# Fitting a nanobody to a Chloroflexota sugar phosphate isomerase

An arginine projects from one of the target's helices, with acidic residues for neighbours, and the starting nanobody gathers four side chains around it. The target is a sugar phosphate isomerase/epimerase from a Chloroflexota bacterium. All structures and changes in binding described here come from computation, with nothing measured at the bench.

Target sequence: MNKTRVALLGTFADLHTHAIQYDLDELTRVVSETQPDLLGVEIERDEFERGDLGRAPIEVREALVPLARRSDAVIVPIGAASPDELRAPQAGLRAPLTRALDAALQALLKLANDARRVNSTWVGHSCGLICHLEEHTCGPRGRQAWKNTNERMLANIIAMVERDPGTRILAAVQCRRKHWLEPKMRAMPEIELVNYWEL

Starting nanobody: QVQLVESGGGLVQAGGSLRLSCAASGFTFSNYVRWWYRQAPGKEREWVAAISSKGTETWYADSVKGRFTISRDNAKNTVYLQMNSLKPEDTAVYYCNVFVISRRSGYRDYWGQGTQVTVSA

In silico complex, binder last:
Amino acid sequence: MNKTRVALLGTFADLHTHAIQYDLDELTRVVSETQPDLLGVEIERDEFERGDLGRAPIEVREALVPLARRSDAVIVPIGAASPDELRAPQAGLRAPLTRALDAALQALLKLANDARRVNSTWVGHSCGLICHLEEHTCGPRGRQAWKNTNERMLANIIAMVERDPGTRILAAVQCRRKHWLEPKMRAMPEIELVNYWEL
Amino acid sequence: QVQLVESGGGLVQAGGSLRLSCAASGFTFSNYVRWWYRQAPGKEREWVAAISSKGTETWYADSVKGRFTISRDNAKNTVYLQMNSLKPEDTAVYYCNVFVISRRSGYRDYWGQGTQVTVSA
Repeated sequence: MNKTRVALLGTFADLHTHAIQYDLDELTRVVSETQPDLLGVEIERDEFERGDLGRAPIEVREALVPLARRSDAVIVPIGAASPDELRAPQAGLRAPLTRALDAALQALLKLANDARRVNSTWVGHSCGLICHLEEHTCGPRGRQAWKNTNERMLANIIAMVERDPGTRILAAVQCRRKHWLEPKMRAMPEIELVNYWEL
Repeated sequence: QVQLVESGGGLVQAGGSLRLSCAASGFTFSNYVRWWYRQAPGKEREWVAAISSKGTETWYADSVKGRFTISRDNAKNTVYLQMNSLKPEDTAVYYCNVFVISRRSGYRDYWGQGTQVTVSA
């Protein structure tokens, strides 16, 4: 049985534009050095086909799509994040708690400061714990949006895997999704899940 | 030519059931994920369900989970959507979809023409 090598590359959305080592230029360098055959990006299929990147995360719009267009990588739209994902409730004690958890996640990612550390197992477990707590403190609409997007993204990743065994696949996903996606991908016998630096 | 043809739509009262089918011709999609989407009037097209090539994995939008079941028959090149406990909010044109990815030809999306599902109160 030939397994397909897949790596998830955690990204930061707007945080990539802050004064941190893992900025848009560093993201571009990491992906360029990885040289994936397929590059999964967080955008909807119809938006990508129309060339409408306005709703895409900044790293997709300003780094990943431009990089892929000047390389041999094939971009695969894997679905767009919903603005409702993990949204804090409008009122009540859970609202400030959810916002505090989001701030804690951003602080953790700034402290990790480079692509390899951010994508490491220990930071992944820490991000996963914070995100798990957010799932329990956000409103039901935020939880539903989170699950719906993640399930759709997983289906798109599987679609890439079931195409060409031996293809090198890099899926750029917001780092908070890794704790949700990786266990499910590890359970799939056709996937060899590796770190992005091992792809 | 590659064609995806949906069937099985119609008018049904709330709480009722419908079974949609999508037969593919001109290409064999047994090695591809198959998808259902829907589009209500005045709204953007939204994802409903997906099924892996072997049918061992299924994924659902939360709004339909527990009520809809996706399945496939690869010998017939066909995917199905069993819709139970239908609500007026499920009223939409339902589309099946498959996309093909190749290092050489890139990403290609195939859509059916859609089948109308109308759920009356």

Residues are numbered sequentially along each chain, not by an antibody scheme. Each step mutates the nanobody and compares the result with the parent sequence, the best design up to that point.

## 1. Ser102Asp + Asp109Tyr

In CDR3, Ser102 grazes target Val74, Arg163 and Asp164, while Asp109 forms a salt bridge with target Arg45, close to Glu49. What happens when one position gains an aspartate and the other loses one?

Prediction: The variant is expected to be a much weaker binder, with no reliable docked position. A new charge near target Asp164 or a bulky ring beside Arg45 could be responsible.

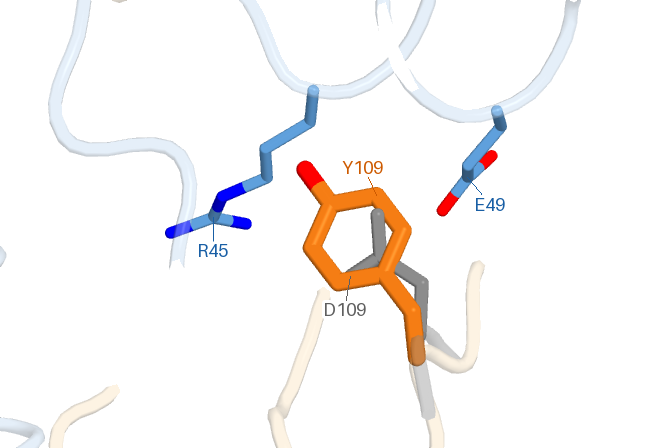
Asp109Tyr, overlaid on the parent's pose near target Arg45 and Glu49, with the old side chain gray, the new one orange and target residues blue. Each close-up shows one of several predicted models, with close polar atoms joined by dashes; the text counts only contacts that most of the models share.

## 2. Val100Ile + Tyr107Gly

Val100 brushes target Arg163. Tyr107, also in CDR3, lies against target Pro77 and hydrogen-bonds to Glu49. How does enlarging one and stripping back the other play out?

Prediction: A much weaker binder is expected. Neither new residue holds a steady contact, and nanobody Tyr32 loses its hydrogen bond to target Arg163. The missing ring is the likelier cause, since glycine cannot cover the same surface.

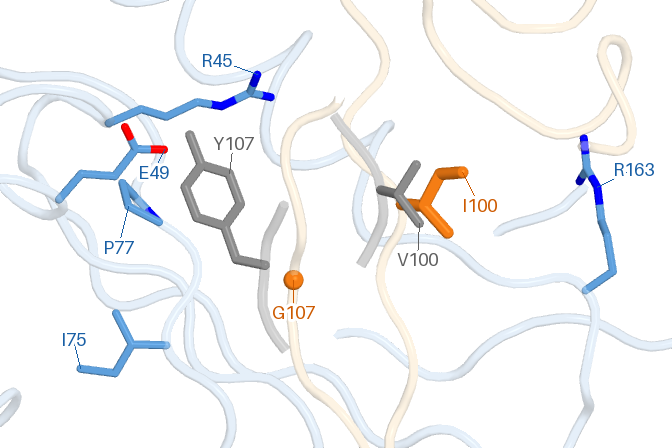
Tyr107Gly and Val100Ile, with target Arg45, Glu49, Pro77 and Arg163.

## 3. Ala50Lys

Ala50 in CDR2 just reaches Ala155 on a target helix. What does a long, positive side chain do here?

Prediction: This mutation alone is expected to make a far weaker binder, and no convincing complex forms. Nanobody Trp35 and Trp59 already rest on target Ala155, so lysine probably finds little room.

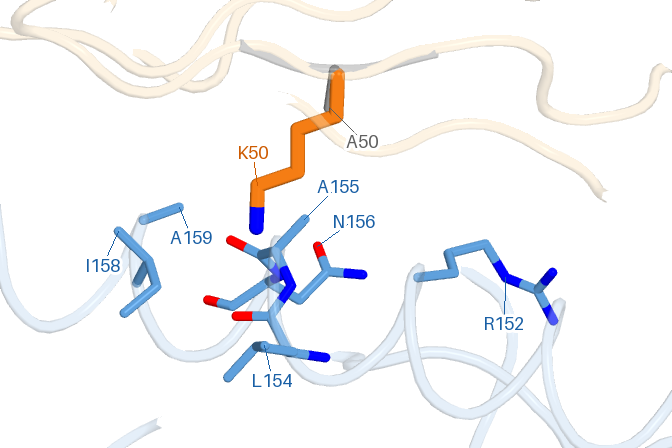
Ala50Lys, overlaid on the parent's pose beside target Arg152, Ala155 and Ile158.

## 4. Ser53Arg + Gly106Asp

Ser53 in CDR2 hydrogen-bonds to target Glu162 through both backbone and side chain. Gly106 in CDR3 skims target Val74. How do charged replacements fare?

Prediction: The pair is expected to give a much weaker binder, without a dependable pose. Arginine complements glutamate in charge but may be too long for serine's close fit, and aspartate may sit badly beside a hydrophobic valine.

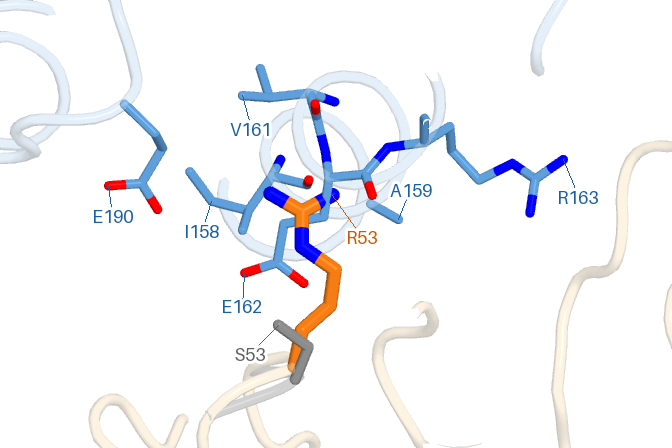
Ser53Arg, overlaid on the parent's pose near target Glu162, Arg163 and Glu190.

## 5. Asn31Gly + Ser52Asp

Asn31 in CDR1 and Ser52 in CDR2 each make slight contact with target Glu162. What follows from trimming the first and making the second acidic?

Prediction: This design is expected to be a stronger binder and becomes the parent sequence. Gly31 lightly touches target Glu162 and Arg163, while Asp52 sits near the like charges of Glu162 and Glu190. These contacts do not explain the gain, and neither mutation can be credited alone.

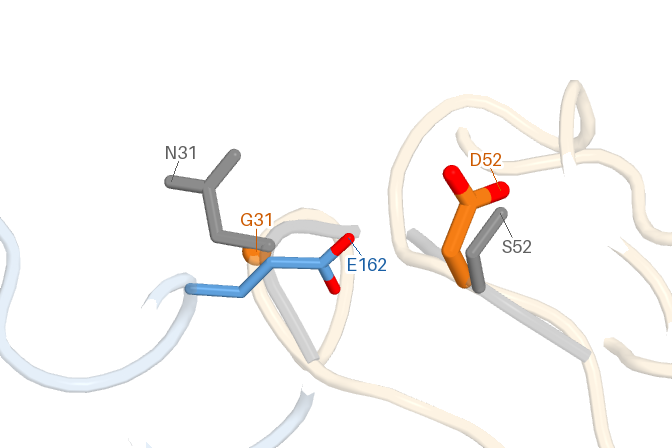
Ser52Asp and Asn31Gly, with target Glu162.

## 6. Gly31Asn + Gly106Asn

Gly31 skims target Glu162 and Arg163, and Gly106 skims Val74. What if both become asparagine?

Prediction: The expectation is a far weaker binder. Both asparagines make only glancing contact, and nanobody Arg103 loses its salt bridge to target Asp37. The loops may need glycine's backbone freedom at one or both positions.

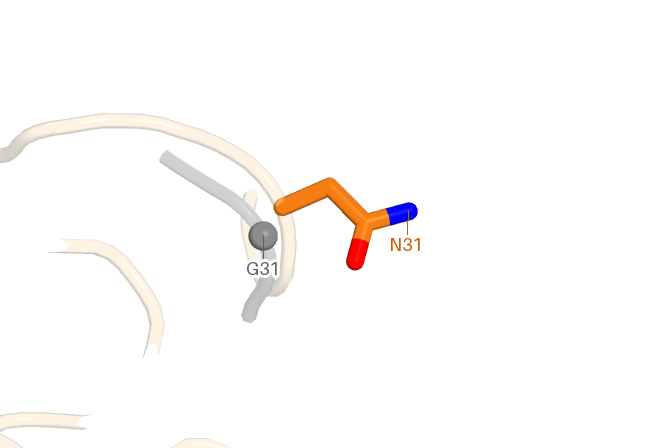
Gly31Asn, with no target residue near enough to be drawn.

## 7. Phe99Leu + Asp109Gly

Phe99 in CDR3 rests on target Arg45 and Val76, and Asp109 pairs with that same arginine. How does the interface respond to smaller residues?

Prediction: The nanobody is expected to be a much weaker binder, and it docks differently. Leu99 now meets target Phe48 and Glu49, while Gly109 has no lasting contact. Losing the polar side chain at 109 may help unseat the loop.

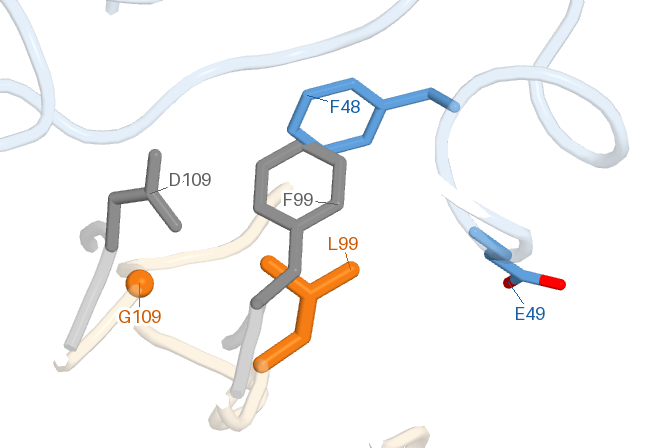
Phe99Leu and Asp109Gly near target Phe48 and Glu49, with the parent overlaid on the new pose.

## 8. Glu57Tyr

Glu57 in CDR2 only grazes Met188 in a target loop. What does an aromatic ring change?

Prediction: Tyrosine is expected to make a stronger binder, and it joins the parent sequence. It lies against target Met188 and Glu190, probably helping by covering the methionine and removing a negative charge from an acidic area. Elsewhere, nanobody Trp35, Trp59 and Asp62 gain contacts with target Arg45, Leu154 and Gln144 respectively, while Tyr107 loses one with target Phe48.

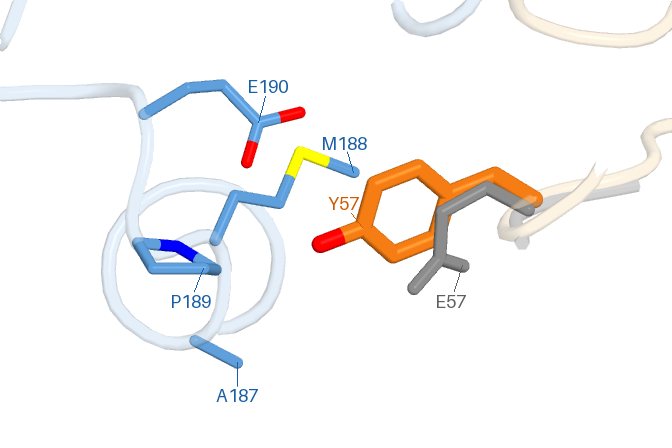
Glu57Tyr, with target Ala187, Met188, Pro189 and Glu190.

## 9. Phe99Pro + Asp109Asn

Phe99 now leans on target Arg45 and Ala159. Asp109 still bridges to Arg45, next to the like charge of Glu49. What do proline and a neutral amide bring?

Prediction: Together they are expected to yield a stronger binder, and both are carried forward. Pro99 scarcely reaches target Arg45, but nanobody Tyr37 gains a hydrogen bond to it. Asn109 hydrogen-bonds to target Glu49, Tyr107 regains target Phe48, and Ile101 trades target Arg163 for Ala159. Relief of charge repulsion and a stiffer loop are both plausible reasons.

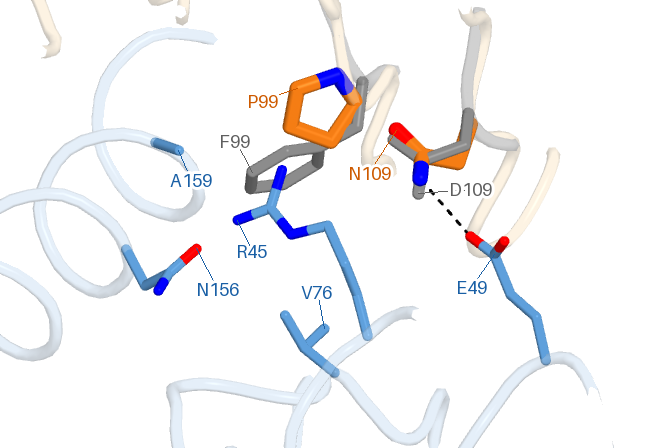
Asp109Asn and Phe99Pro, with target Arg45, Glu49, Val76 and Ala159.

## 10. Ser53His + Asn109His

Ser53 hydrogen-bonds to target Glu162, and Asn109 to target Glu49. Can histidine take on these roles?

Prediction: A far weaker binder is expected, with no trustworthy pose. Histidine can donate hydrogen bonds, but its ring may be too bulky at either site.

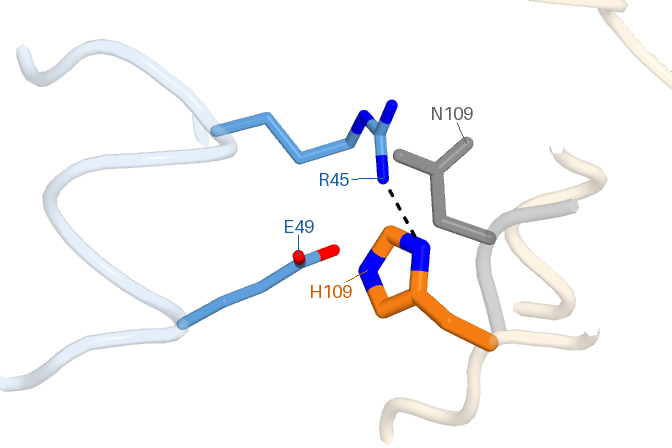
Asn109His, with target Arg45 and Glu49.

## 11. Gly31Gln + Gly106Asp

Gly31 lies at the edge of target Glu162 and Arg163, and Gly106 at the edge of Val74. How do glutamine and aspartate compare?

Prediction: This version is expected to be a much weaker binder and finds no settled placement. As in step 6, both glycines go at once, so either could be the sensitive one.

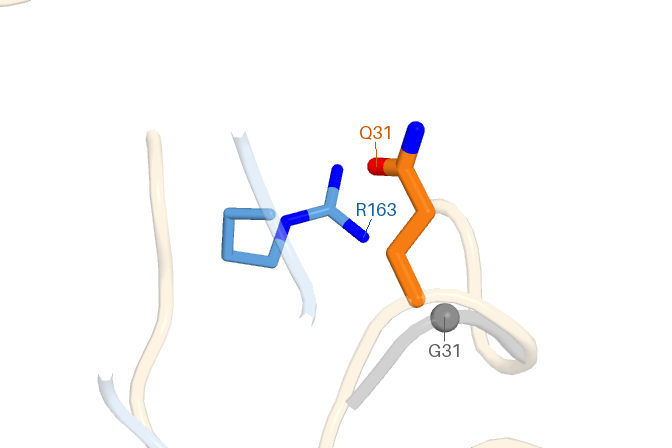
Gly31Gln, overlaid on the parent's pose near target Arg163.

## 12. Asn97His + Tyr107Gln

Asn97 in CDR3 hydrogen-bonds to target Arg45, and Tyr107 sits against target Phe48 and Pro77. What comes of adding a ring at one position and removing it at the other?

Prediction: The result is expected to be a far weaker binder, with its docking uncertain. Histidine may crowd the arginine, and glutamine offers little for a hydrophobic patch.

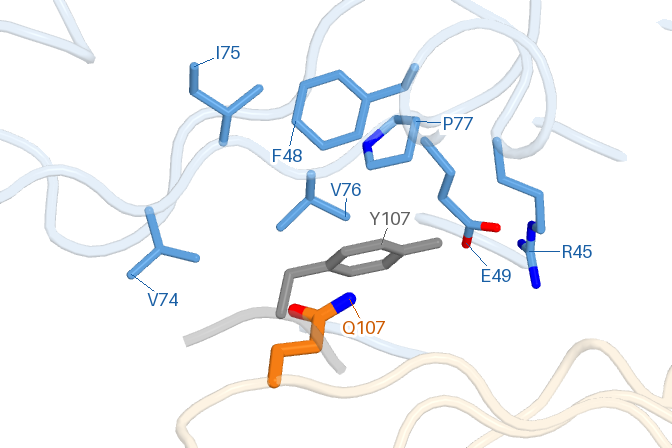
Tyr107Gln, overlaid on the parent's pose near target Phe48, Val76 and Pro77.

## 13. Gly31Ala + Tyr107Gln

Gly31 brushes target Glu162 and Arg163, while Tyr107 covers Phe48 and Pro77. How does glutamine at 107 fare alongside an added methyl group at 31?

Prediction: Again a much weaker binder is expected, lacking a credible pose. The lost tyrosine is shared with step 12, which makes it a suspect, though alanine is not cleared.

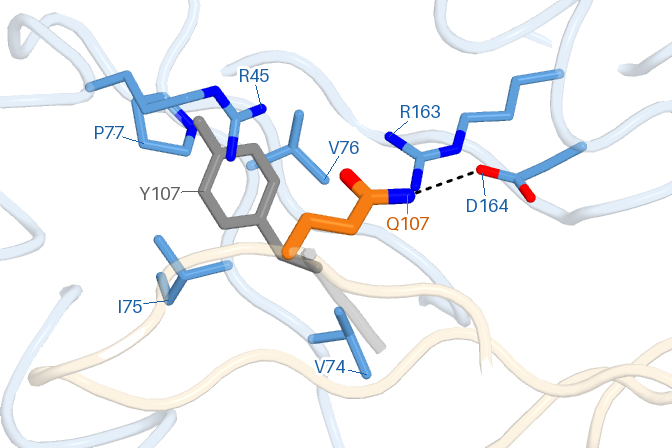
Tyr107Gln, with target Arg45, Val76 and Pro77.

## 14. Asn109Thr

Asn109 touches and hydrogen-bonds to target Glu49. What difference does a hydroxyl make in place of the amide?

Prediction: The variant is expected to be a comparable binder, and the parent sequence stays. Thr109 keeps the hydrogen bond, suggesting that either small, neutral donor will serve. Nanobody Tyr107 adds contacts with target Arg45 and Val76, while Lys65 approaches the like charge of target Lys147.

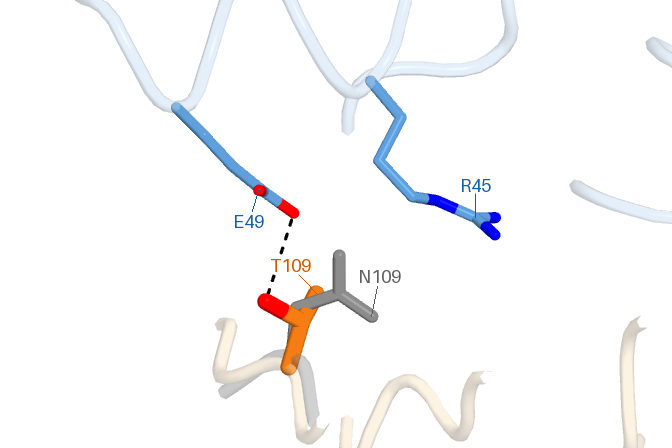
Asn109Thr, with target Arg45 and Glu49.

## 15. Arg103Gln + Tyr107Arg

Arg103 in CDR3 forms salt bridges with target Asp37 and Asp164 and hydrogen-bonds to the Gly166 backbone. Tyr107 rests on target Phe48 and Pro77. What if the positive charge moves from 103 to 107?

Prediction: The move is expected to produce a far weaker binder, and no reliable complex emerges. It probably costs twice, taking charge from an acidic patch and placing it on a hydrophobic one.

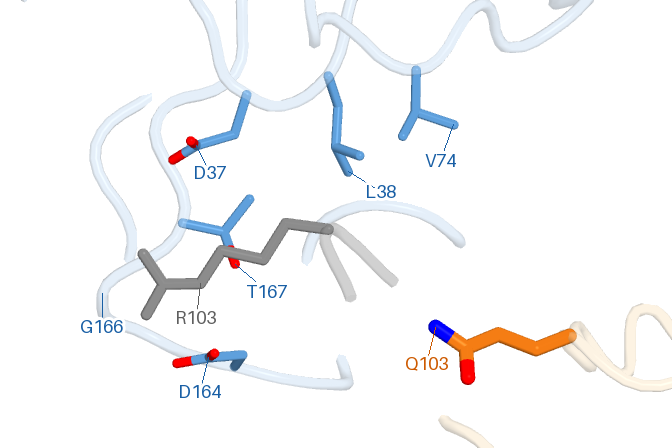
Arg103Gln, overlaid on the parent's pose near target Asp37, Asp164 and Gly166.

## 16. Val100Ile + Ser105Arg

Neither Val100 nor Ser105 in CDR3 has a steady target contact in the parent sequence. What do larger side chains do there?

Prediction: An equally good binder, roughly, is expected, so the parent sequence is retained. Neither replacement engages the target consistently, although nanobody Tyr107 picks up target Val76. Tolerance of Ile100 here points toward Tyr107Gly as the problem in step 2, albeit in a different parent.

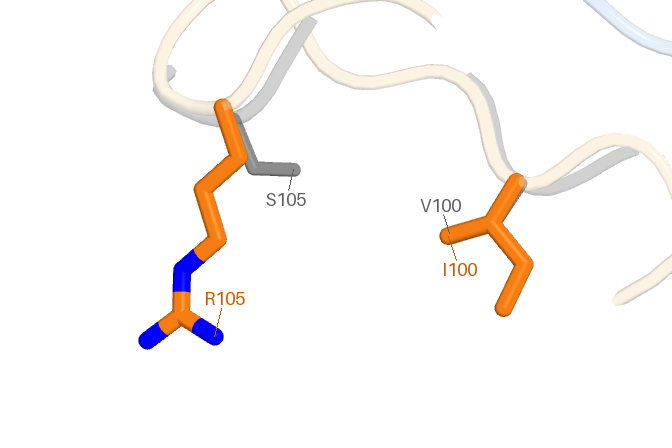
Val100Ile and Ser105Arg, with no target residue within drawing range.

## 17. Tyr57Glu + Ile101Val

Tyr57 lies on target Met188 and hydrogen-bonds to Glu190. Ile101 in CDR3 nestles among target Leu38, Val76, Ala159 and Met160. How do glutamate and a shorter branched residue perform?

Prediction: This combination is expected to be a much weaker binder, with no well-defined pose. It reverses the mutation favored in step 8, and valine may also underfill the hydrophobic pocket.

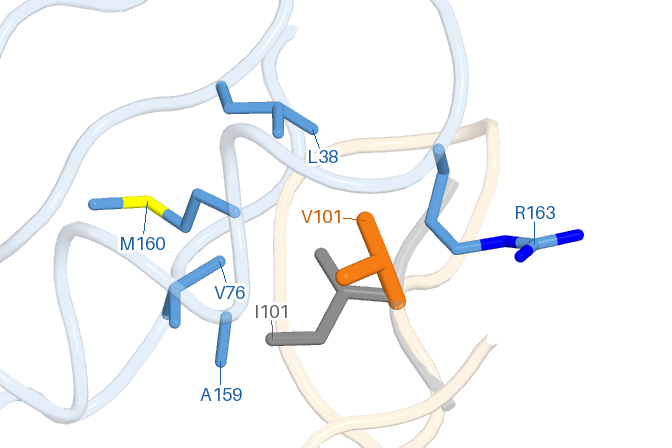
Ile101Val, overlaid on the parent's pose among target Leu38, Val76, Ala159 and Met160.

## 18. Val33Tyr + Arg103Ile

Val33 in CDR1 sits on target Ile158 and Ala159, and Arg103 pairs with target Asp37 and Asp164. What is the effect of tyrosine and isoleucine?

Prediction: A far weaker binder is expected. Ile103 touches target Asp37 and Thr167 but cannot form salt bridges. Tyr33 extends to target Glu162, and nanobody Tyr57 loses its hydrogen bond to target Glu190. Lost charge pairing and crowding by the new ring could both contribute.

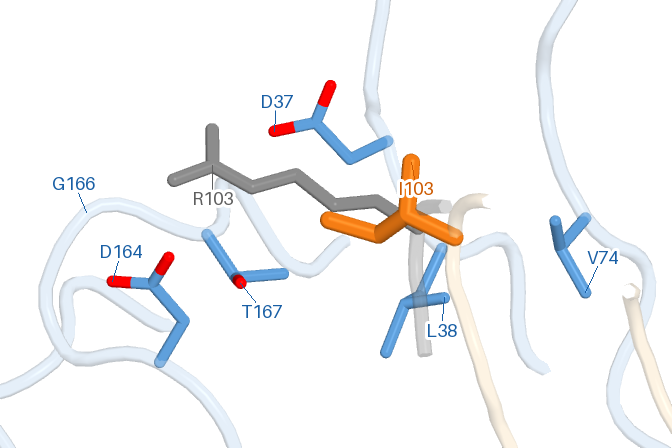
Arg103Ile, with target Asp37, Asp164, Gly166 and Thr167.

## The resulting design

The best design is the parent sequence from step 9, carrying Asn31Gly + Ser52Asp + Glu57Tyr + Phe99Pro + Asp109Asn. It is expected to be a much stronger binder than the start, and its interface is predicted with confidence.

Final nanobody: QVQLVESGGGLVQAGGSLRLSCAASGFTFSGYVRWWYRQAPGKEREWVAAIDSKGTYTWYADSVKGRFTISRDNAKNTVYLQMNSLKPEDTAVYYCNVPVISRRSGYRNYWGQGTQVTVSA

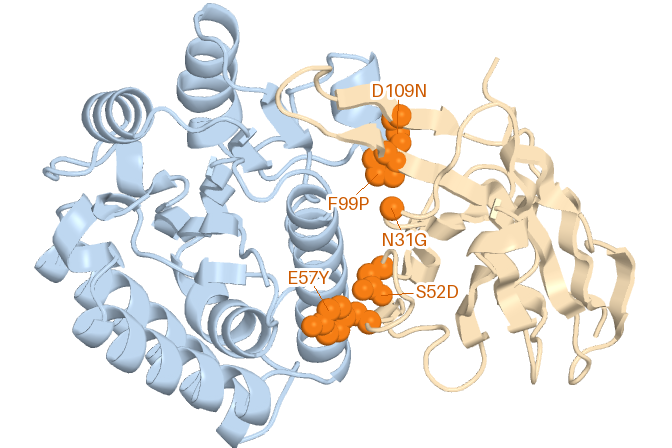
The final complex, with the target pale blue, the nanobody pale orange and side chains that differ from the start as orange spheres.

## What this target wants

The predictions favor a hydrophobic core, with nanobody Val33, Trp35, Trp47 and Trp59 along the target helix spanning Asn148 to Ala159, and Ile101 in the pocket by target Leu38 and Val76. They also favor tyrosines at 57, against target Met188 and Glu190, and at 107, against target Phe48 and Pro77.

Among polar contacts, they favor Arg103 facing target Asp37 and Asp164, compact Ser53 at target Glu162, and a small, neutral donor such as asparagine or threonine at 109 for target Glu49. In the preferred design, target Arg45 takes hydrogen bonds from neutral partners, nanobody Tyr37 and Asn97.

The models argue against lysine at 50, bulk at 53, replacing Arg103 or Tyr107, and adding side chains to Gly31 and Gly106. Except for position 50, these warnings rest on paired mutations, so the share of each position remains uncertain.